# Side-chain edits in a minibinder against a contractile injection system tube protein

A glutamate stood out in the binding site of this target, a charged residue on strands rich in leucine and valine. The target was a Myxococcales protein containing a contractile injection system tube protein N-terminal domain, and the binder was a 77-residue minibinder. All structures were computed models, and the effects on binding were computational predictions, not measured in any experiment.

Target sequence: MSIAAGLARPPRCVLVNVLTGEAMECLFNPTQLVEKLQVNWNRLAVPGLSHQVLQFQGTSNRQLAGVEFYLDAFFATQQADASNIMAFRGFLRALTVPPAGTEGVLATAPPRVLVLWPGLLTVECVVASVEFHYRQLAVDGRVLVYTATVTFEEVLDTRVTSEQLRQEVP

Starting binder sequence: SKADERLLRRLMRSIARLSGILARYIEWAQEQANRAPDGTGEISEENQRIIIRLMEILVGLVELLIRAIERIEAENQ

The two are predicted to dock like this:
């Protein structure tokens, strides 16, 4: 294998709003990922035992924790418009609230988002949290550079077993 | 109306963007399949599922466009 083979450009990370079909391609793929798995156990102290008894409570949904997206107006301005990076902010904010319902009925949950991360993972999620960090402002107060740190929580519509997870690609 | 025109343009733009994403993903998935020396040249089951999911979302988006057009035509009658 040549060193040059390792320099091929990966496909872009894409976020797709599952409800509306709106998609946002990342200008830069996030450089890091924390994949959080939490198994919840009750720990019971029983008189006379040398140890605690473990009682399985459940497994929390997988989280993609602290995924950082970098937004820079200069790269977004192949169309020369600083509002392009604020469109991504609007896209993310829309994932934190329920959509409008019909005739006085609100939808019960924010839209799902498909996280398409080329060569790494694809998961359908909800947004658990979003934090915006405005790194550079113009003299007139326009945002030039910001980061968005998002925690996604995987949504599973069907029961998943240990055997099924072992059969997926490692 | 002006709001209706903005809605239709937004839906059309989203369809075009998602279609492009799907096309590029299919090309990438096929390239991965072709580069697997021990493979059959077939797109992996995982990538097939992702392509299908993207197609499902795209169909839903087209259905949204159709419903918007029908609503607008009904209002103009």
């Amino acid at each position: 294998m040549s060193i040059a083979a390792g320099l091929a450009r990966p496909p872009r990370c894409v976020l797709v709003n599952v409800l509306t079909g709106e998609a946002m391609e990342c200008l830069f793929n996030p450089t890091q990922l924390v994949e959080k798995l939490q198994v919840n156990w009750n720990r019971l102290a029983v008189p006379g035992l040398s140890h605690q008894v473990l009682q399985f409570q459940g497994t929390s949904n997988r989280q993609l924790a602290g995924v950082e997206f970098y937004l820079d107006a200069f790269f977004a301005t192949q169309q020369a418009d600083a509002s392009n990076i604020m469109a991504f902010r609007g896209f993310l904010r829309a994932l934190t609230v329920p959509p409008a319902g019909t005739e006085g009925v609100l939808a019960t949950a924010p839209p799902r988002v498909l996280v398409l991360w080329p060569g790494l993972l694809t998961v359908e999620c909800v947004v658990a949290s979003v934090e915006f960090h405005y790194r550079q402002l113009a003299v007139d107060g326009r945002v030039l550079v910001y980061t968005a740190t998002v925690t996604f929580e995987e949504v599973l519509d069907t029961r998943v077993t240990s055997e099924q997870l072992r059969q997926e690609v490692p | 109306s002006k709001a209706d025109e903005r809605l239709l343009r937004r839906l059309m733009r989203s369809i075009a963007r998602l279609s492009g994403i799907l096309a590029r993903y299919i090309e990438w998935a096929q390239e991965q399949a072709n580069r697997a020396p021990d493979g059959t040249g077939e797109i992996s089951e995982e990538n097939q599922r992702i392509i299908i999911r993207l197609m499902e979302i795209l169909v839903g988006l087209v259905e949204l466009l159709i419903r918007a057009i029908e609503r607008i035509e009904a209002e103009n009658q």

Two binder helices formed the interface. The contacts of helix 1 ran from R10, paired with target E22, to W28, which lay against target P11, P118 and G119. Those of helix 2 ran from I50, on target T122, to L64, on target T20. Each candidate was made by editing the baseline, the best binder up to that point, and its edits were carried forward only where stated.

## 1. I50L+R53M

In helix 2 of the binder, I50 rested on target T122, and R53 formed a salt bridge with target E124. The candidate ranked far worse. It could not be placed reliably on the target, so its contacts were unknown. Loss of the charge pair may have contributed, but the two edits could not be separated here.

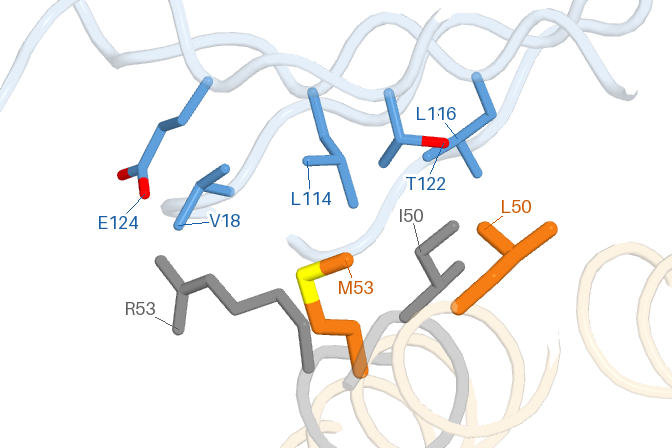
I50L+R53M with target V18, L114, L116, T122 and E124, showing old side chains in gray, new ones in orange and target residues in blue. Dashes in these pictures mark polar contacts in a single prediction; the text counts only contacts that most of the models share.

## 2. R53L

This edit replaced only the binder arginine paired with target E124. The predicted effect was negative. L53 lay against target L114, and binder L54 reached target L116, but binder R10, Y25 and I57 lost their respective contacts with target E22, L116 and V16. Hydrophobic packing apparently could not substitute for the salt bridge.

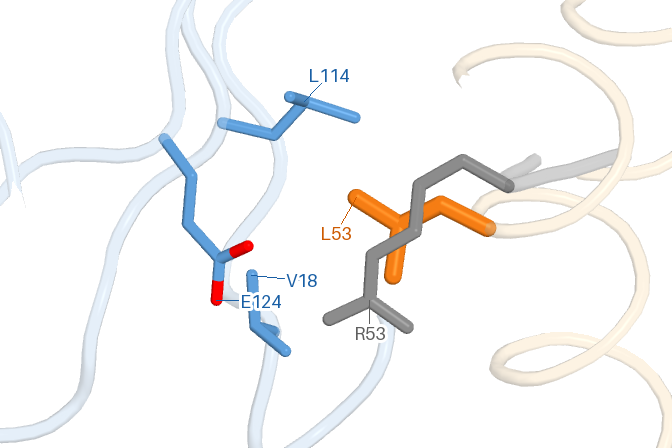
R53L with target V18, L114 and E124.

## 3. S14N+R17N

In binder helix 1, S14 grazed target E22, while R17 hydrogen-bonded to the backbone of target A23. The candidate ranked better and became the baseline. N17 preserved that bond, and N14 lay against target G21 and E22 while bonding to the backbone of target T20. Binder I57 lost contact with target V16. Short amides may suit this exposed backbone, although neither edit was tested alone.

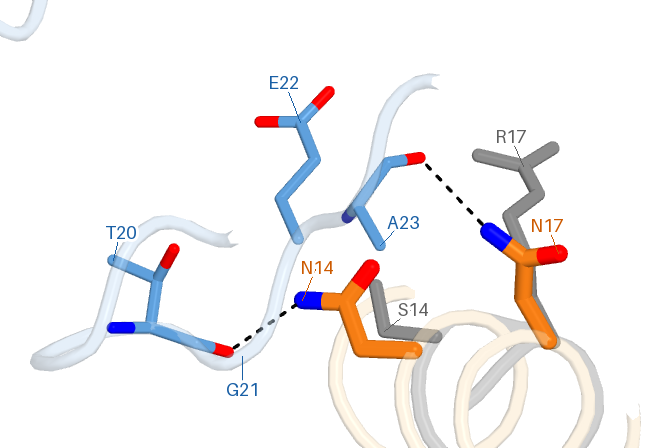
S14N+R17N with target T20, G21, E22 and A23.

## 4. I21V

Binder I21, which contacted target V14 and E25, was shortened by one carbon. The ranking was essentially unchanged. Valine retained only the contact with target V14, suggesting that reaching target E25 mattered little.

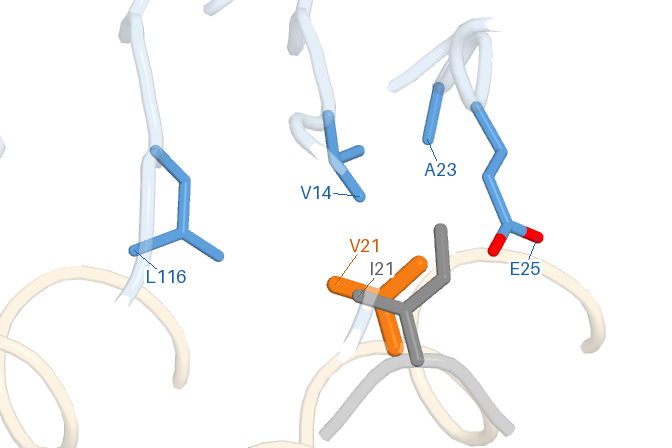
I21V with target V14, A23, E25 and L116.

## 5. W28M

The indole of binder W28 covered target loop residues P11, P118 and G119. With methionine in its place, the candidate ranked worse. M28 touched both prolines but missed the glycine. Binder I21 also lost target E25, while binder R53 and L54 gained target L114 and L116, respectively. A broad, flat ring probably matched these loops better than a flexible chain.

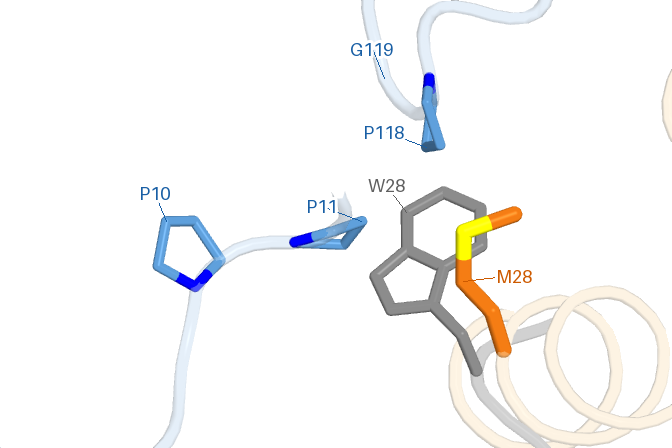
W28M with target P10, P11, P118 and G119.

## 6. I21L+W28I

Both edits fell in binder helix 1, where I21 met target V14 and E25, and W28 met target P11, P118 and G119. Their predicted effect was negative. L21 kept target V14, but I28 found no lasting partner, the binder shifted, and its N17 lost the bond to target A23. Removal of the indole was a plausible cause, given candidate 5, though I21L may have contributed.

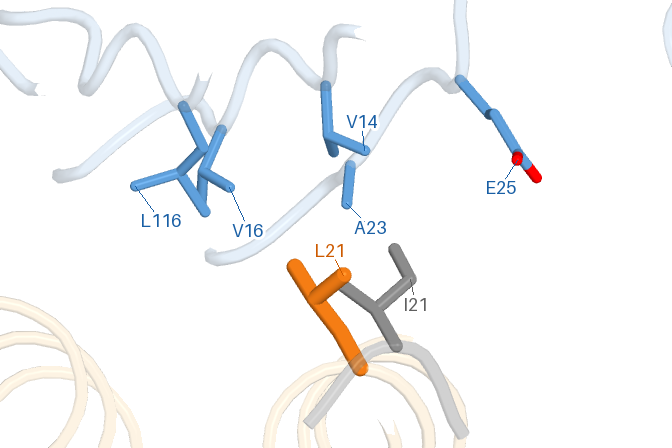
I21L with target V14, V16, A23, E25 and L116.

## 7. I50T

Binder I50 sat against target T122. Threonine ranked better and was carried forward. T50 kept that contact, added a hydrogen bond to target T122 and touched target L116, while binder R53 gained target L114. The likely advantage was a hydroxyl facing a polar partner on a side chain that remained beta-branched.

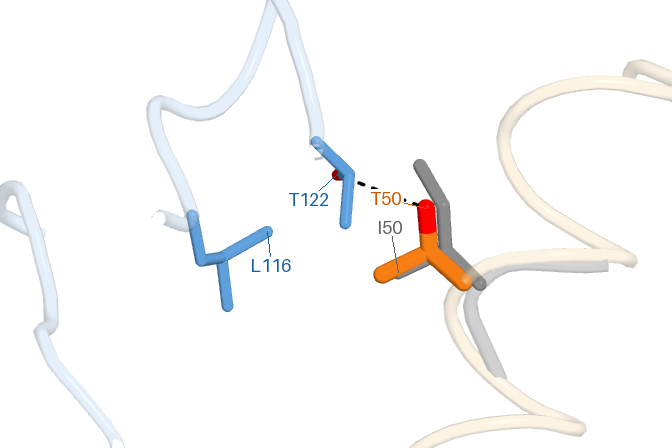
I50T with target L116 and T122.

## 8. I21L+E46F

Binder I21 contacted target V14 and E25, whereas E46 in helix 2 only skimmed target L120, L121, T122, V169 and P170. The predicted effect was neutral. F46 settled against target L121, T122, E168, V169 and P170, and L21 against target V14 and L116. Binder N17 again lost its bond to target A23. Gains and losses may have cancelled, or each may have mattered little.

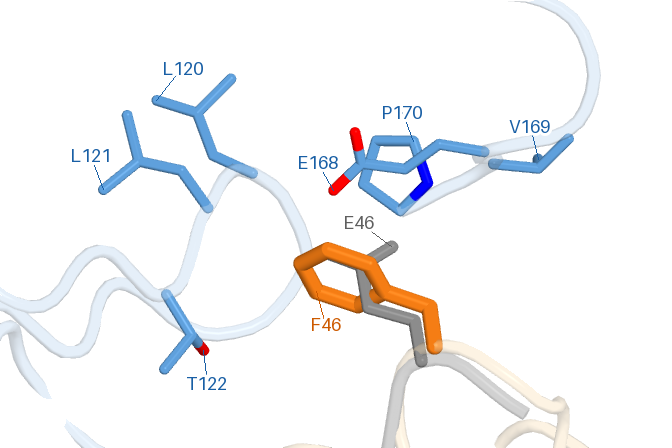
E46F with target L120, L121, T122, E168, V169 and P170.

## 9. E31D

E31 in binder helix 1 made only glancing contact with target A8. Shortening it to aspartate left the ranking about the same. D31 had no persistent target contact, consistent with a position outside the main interface.

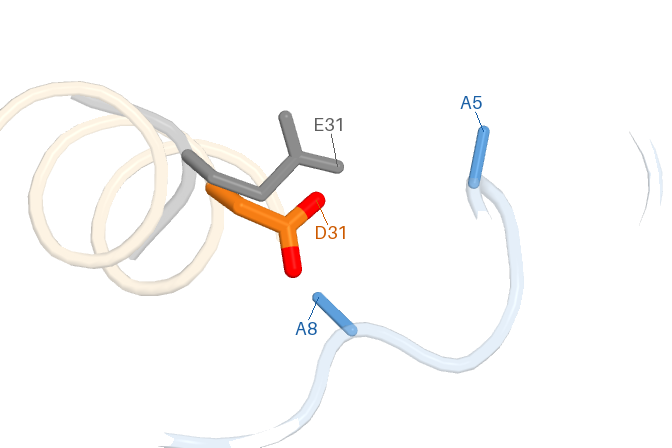
E31D with target A5 and A8.

## 10. E46W

Tryptophan replaced binder E46, which lay loosely beside target L120, L121, T122, V169 and P170. The candidate ranked about level with the baseline. W46 pressed against all of these except L120, suggesting that covering this patch added little.

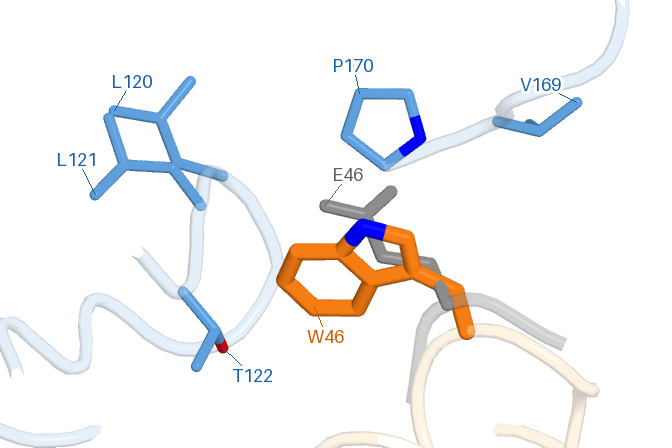
E46W with target L120, L121, T122, V169 and P170.

## 11. L61A

L61 in binder helix 2 rested on target T20 and G21. The predicted effect of alanine was positive, and the edit entered the baseline. A61 scarcely reached either residue, but binder L18, I57 and L64 gained contacts with target G21, L114 and T20, respectively. Binder N14 lost its bond to the backbone of target T20. Removing bulk may have let the surrounding side chains seat more closely.

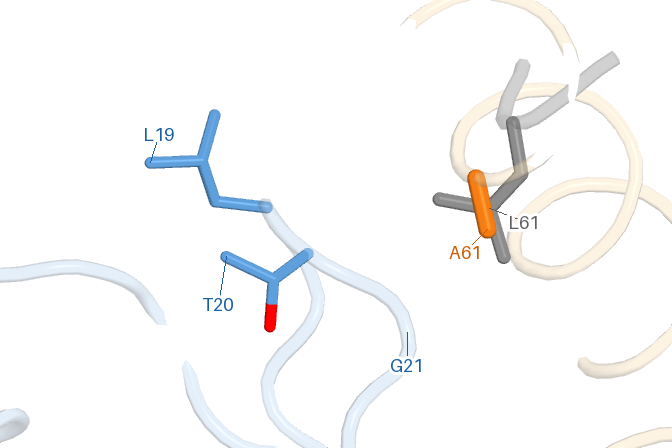
L61A with target L19, T20 and G21.

## 12. A61T

The new binder alanine, in faint contact with target T20 and G21, was exchanged for threonine. The candidate ranked neither better nor worse. T61 touched target G21, and binder N14 regained its bond to target T20, while binder L18 and L64 lost their recent gains. The two arrangements appeared to be an even trade.

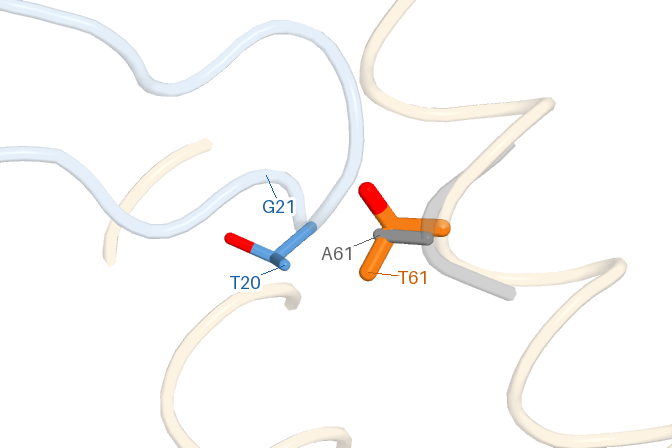
A61T with target T20 and G21.

## 13. N14L+T50I

Binder N14 lay against target G21 and E22, and binder T50 hydrogen-bonded to target T122. Making both hydrophobic had a negative predicted effect. L14 and I50 kept the same neighbors, but the hydrogen bond disappeared, and binder R53 and I57 both lost target L114. Reversal of the edit from candidate 7 probably contributed; the share of N14L was unresolved.

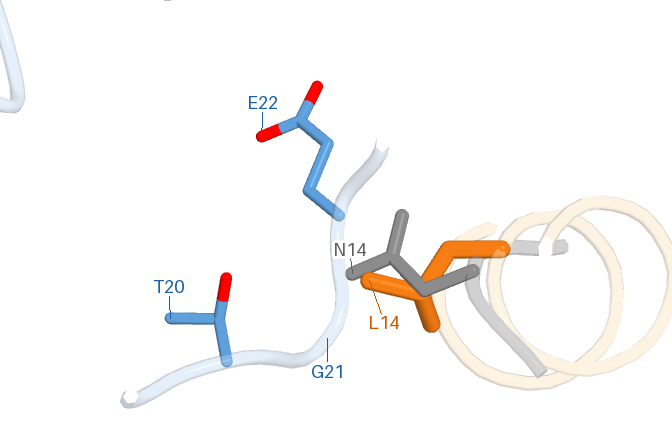
N14L with target T20, G21 and E22.

## 14. L54I

L54 in binder helix 2 contacted target L114. Its isomer ranked about equally. I54 only brushed target L114 and L116, so tight packing at this position seemed dispensable.

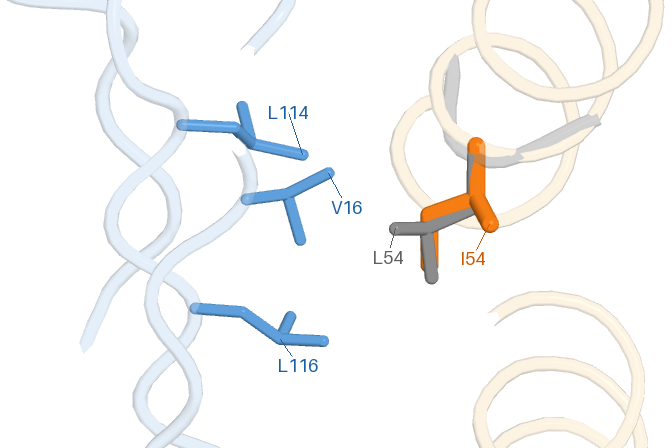
L54I with target V16, L114 and L116.

## 15. R24K+E46R

Binder R24 formed a salt bridge with target E25, and binder E46 lightly touched the patch around target L120 and V169. Together the edits had no clear predicted effect. K24 maintained the salt bridge, while R46 grazed target L120, V169 and P170. Either cation appeared adequate at binder position 24.

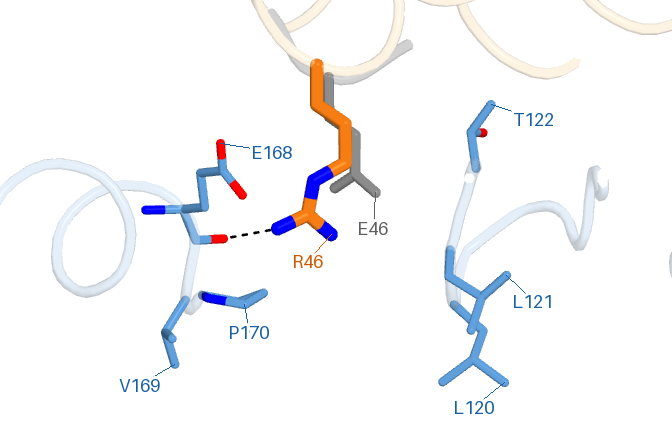
E46R with target L120, L121, T122, E168, V169 and P170.

## 16. L64M

At one end of the interface, binder L64 leaned on target T20. Methionine made no appreciable difference to the ranking. It reached target L19 as well as T20, but extra contact at this edge apparently counted for little.

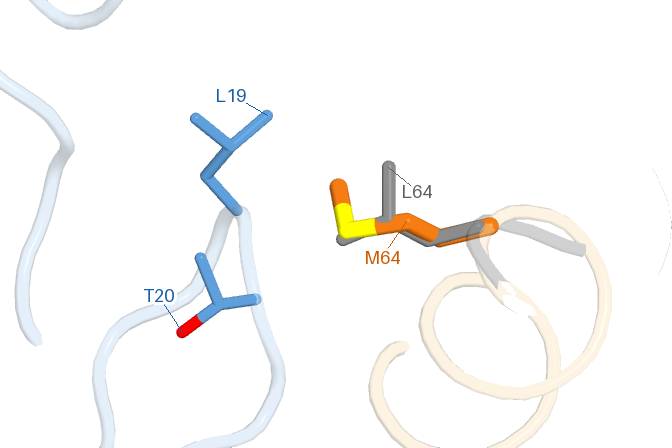
L64M with target L19 and T20.

## 17. Y25V+L64K

Binder Y25 lay on target L116 and P118, and binder L64 on target T20. The combined predicted effect was neutral. V25 only skimmed target P11 and L116, K64 contacted target L19 and T20, and binder R24 gained target P11. The new contacts may have offset the missing ring, with the aliphatic stem of lysine standing in for leucine.

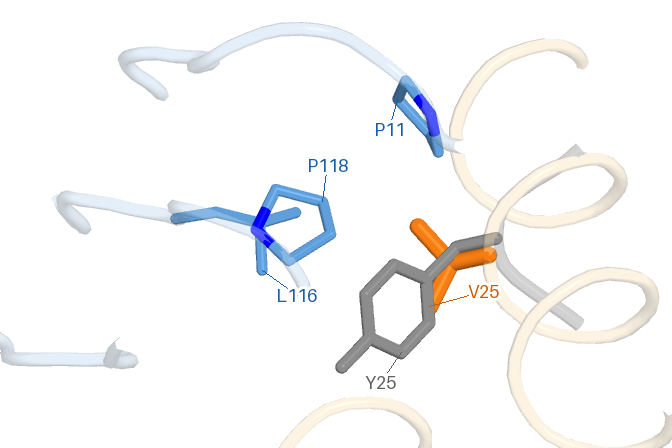
Y25V with target P11, L116 and P118.

## 18. E46V

Valine replaced binder E46 at the fringe of target L120, L121, T122, V169 and P170. The ranking held steady. V46 kept only a faint contact with target V169, again suggesting that this position contributed little.

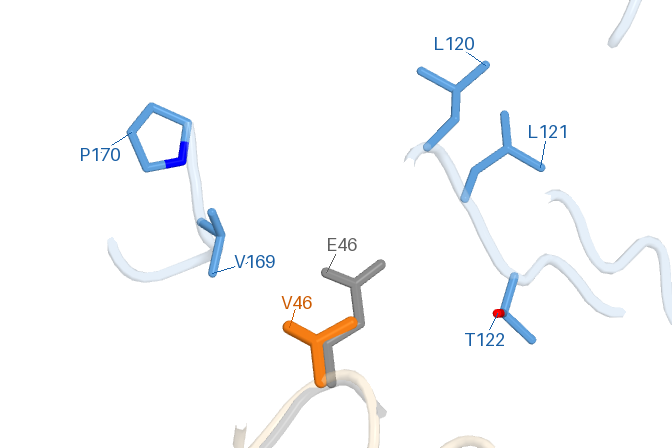
E46V with target L120, L121, T122, V169 and P170.

## The best design and what the predictions favor

Candidate 11 was the best design overall. It carried S14N+R17N+I50T+L61A and ranked far better than the start, with a confidently predicted interface.

Final binder sequence: SKADERLLRRLMRNIANLSGILARYIEWAQEQANRAPDGTGEISEENQRTIIRLMEILVGAVELLIRAIERIEAENQ

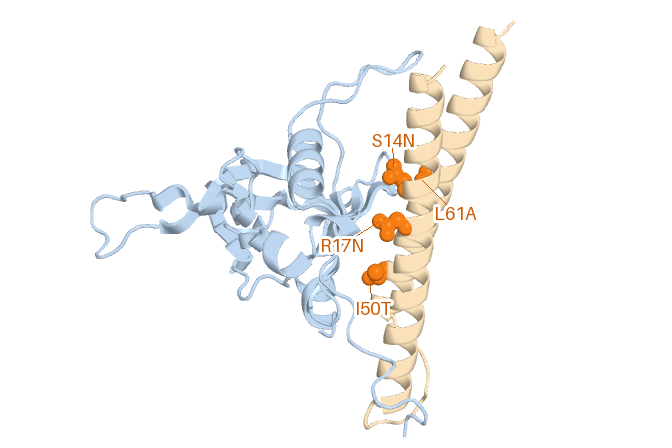
The final complex, with the target in pale blue, the binder in pale orange and side chains that differ from the start as orange spheres.

On binder helix 1, the predictions favored tryptophan at position 28, against target P10, P11, P118 and G119. They also favored asparagines at binder positions 14 and 17, as a pair, along target G21 to A23. Cations at binder positions 10 and 24 met target E22 and E25, and aliphatic residues at positions 18 and 21 covered target V16 and V14, although positions 10 and 18 were never varied.

On helix 2, they favored threonine at position 50, probably for its hydrogen bond to target T122, arginine at 53 opposite target E124, and a small residue at 61 beside target T20 and G21. Binder L54 and the unedited I57 supplied hydrophobic contact around target L114. Binder positions 31, 46 and 64 tolerated the substitutions tried, with no predicted benefit from added contact at 46 or 64.

The predictions argued against replacing binder W28 or R53 with aliphatic residues, giving up the hydroxyl at position 50, or keeping a side chain as bulky as leucine at position 61.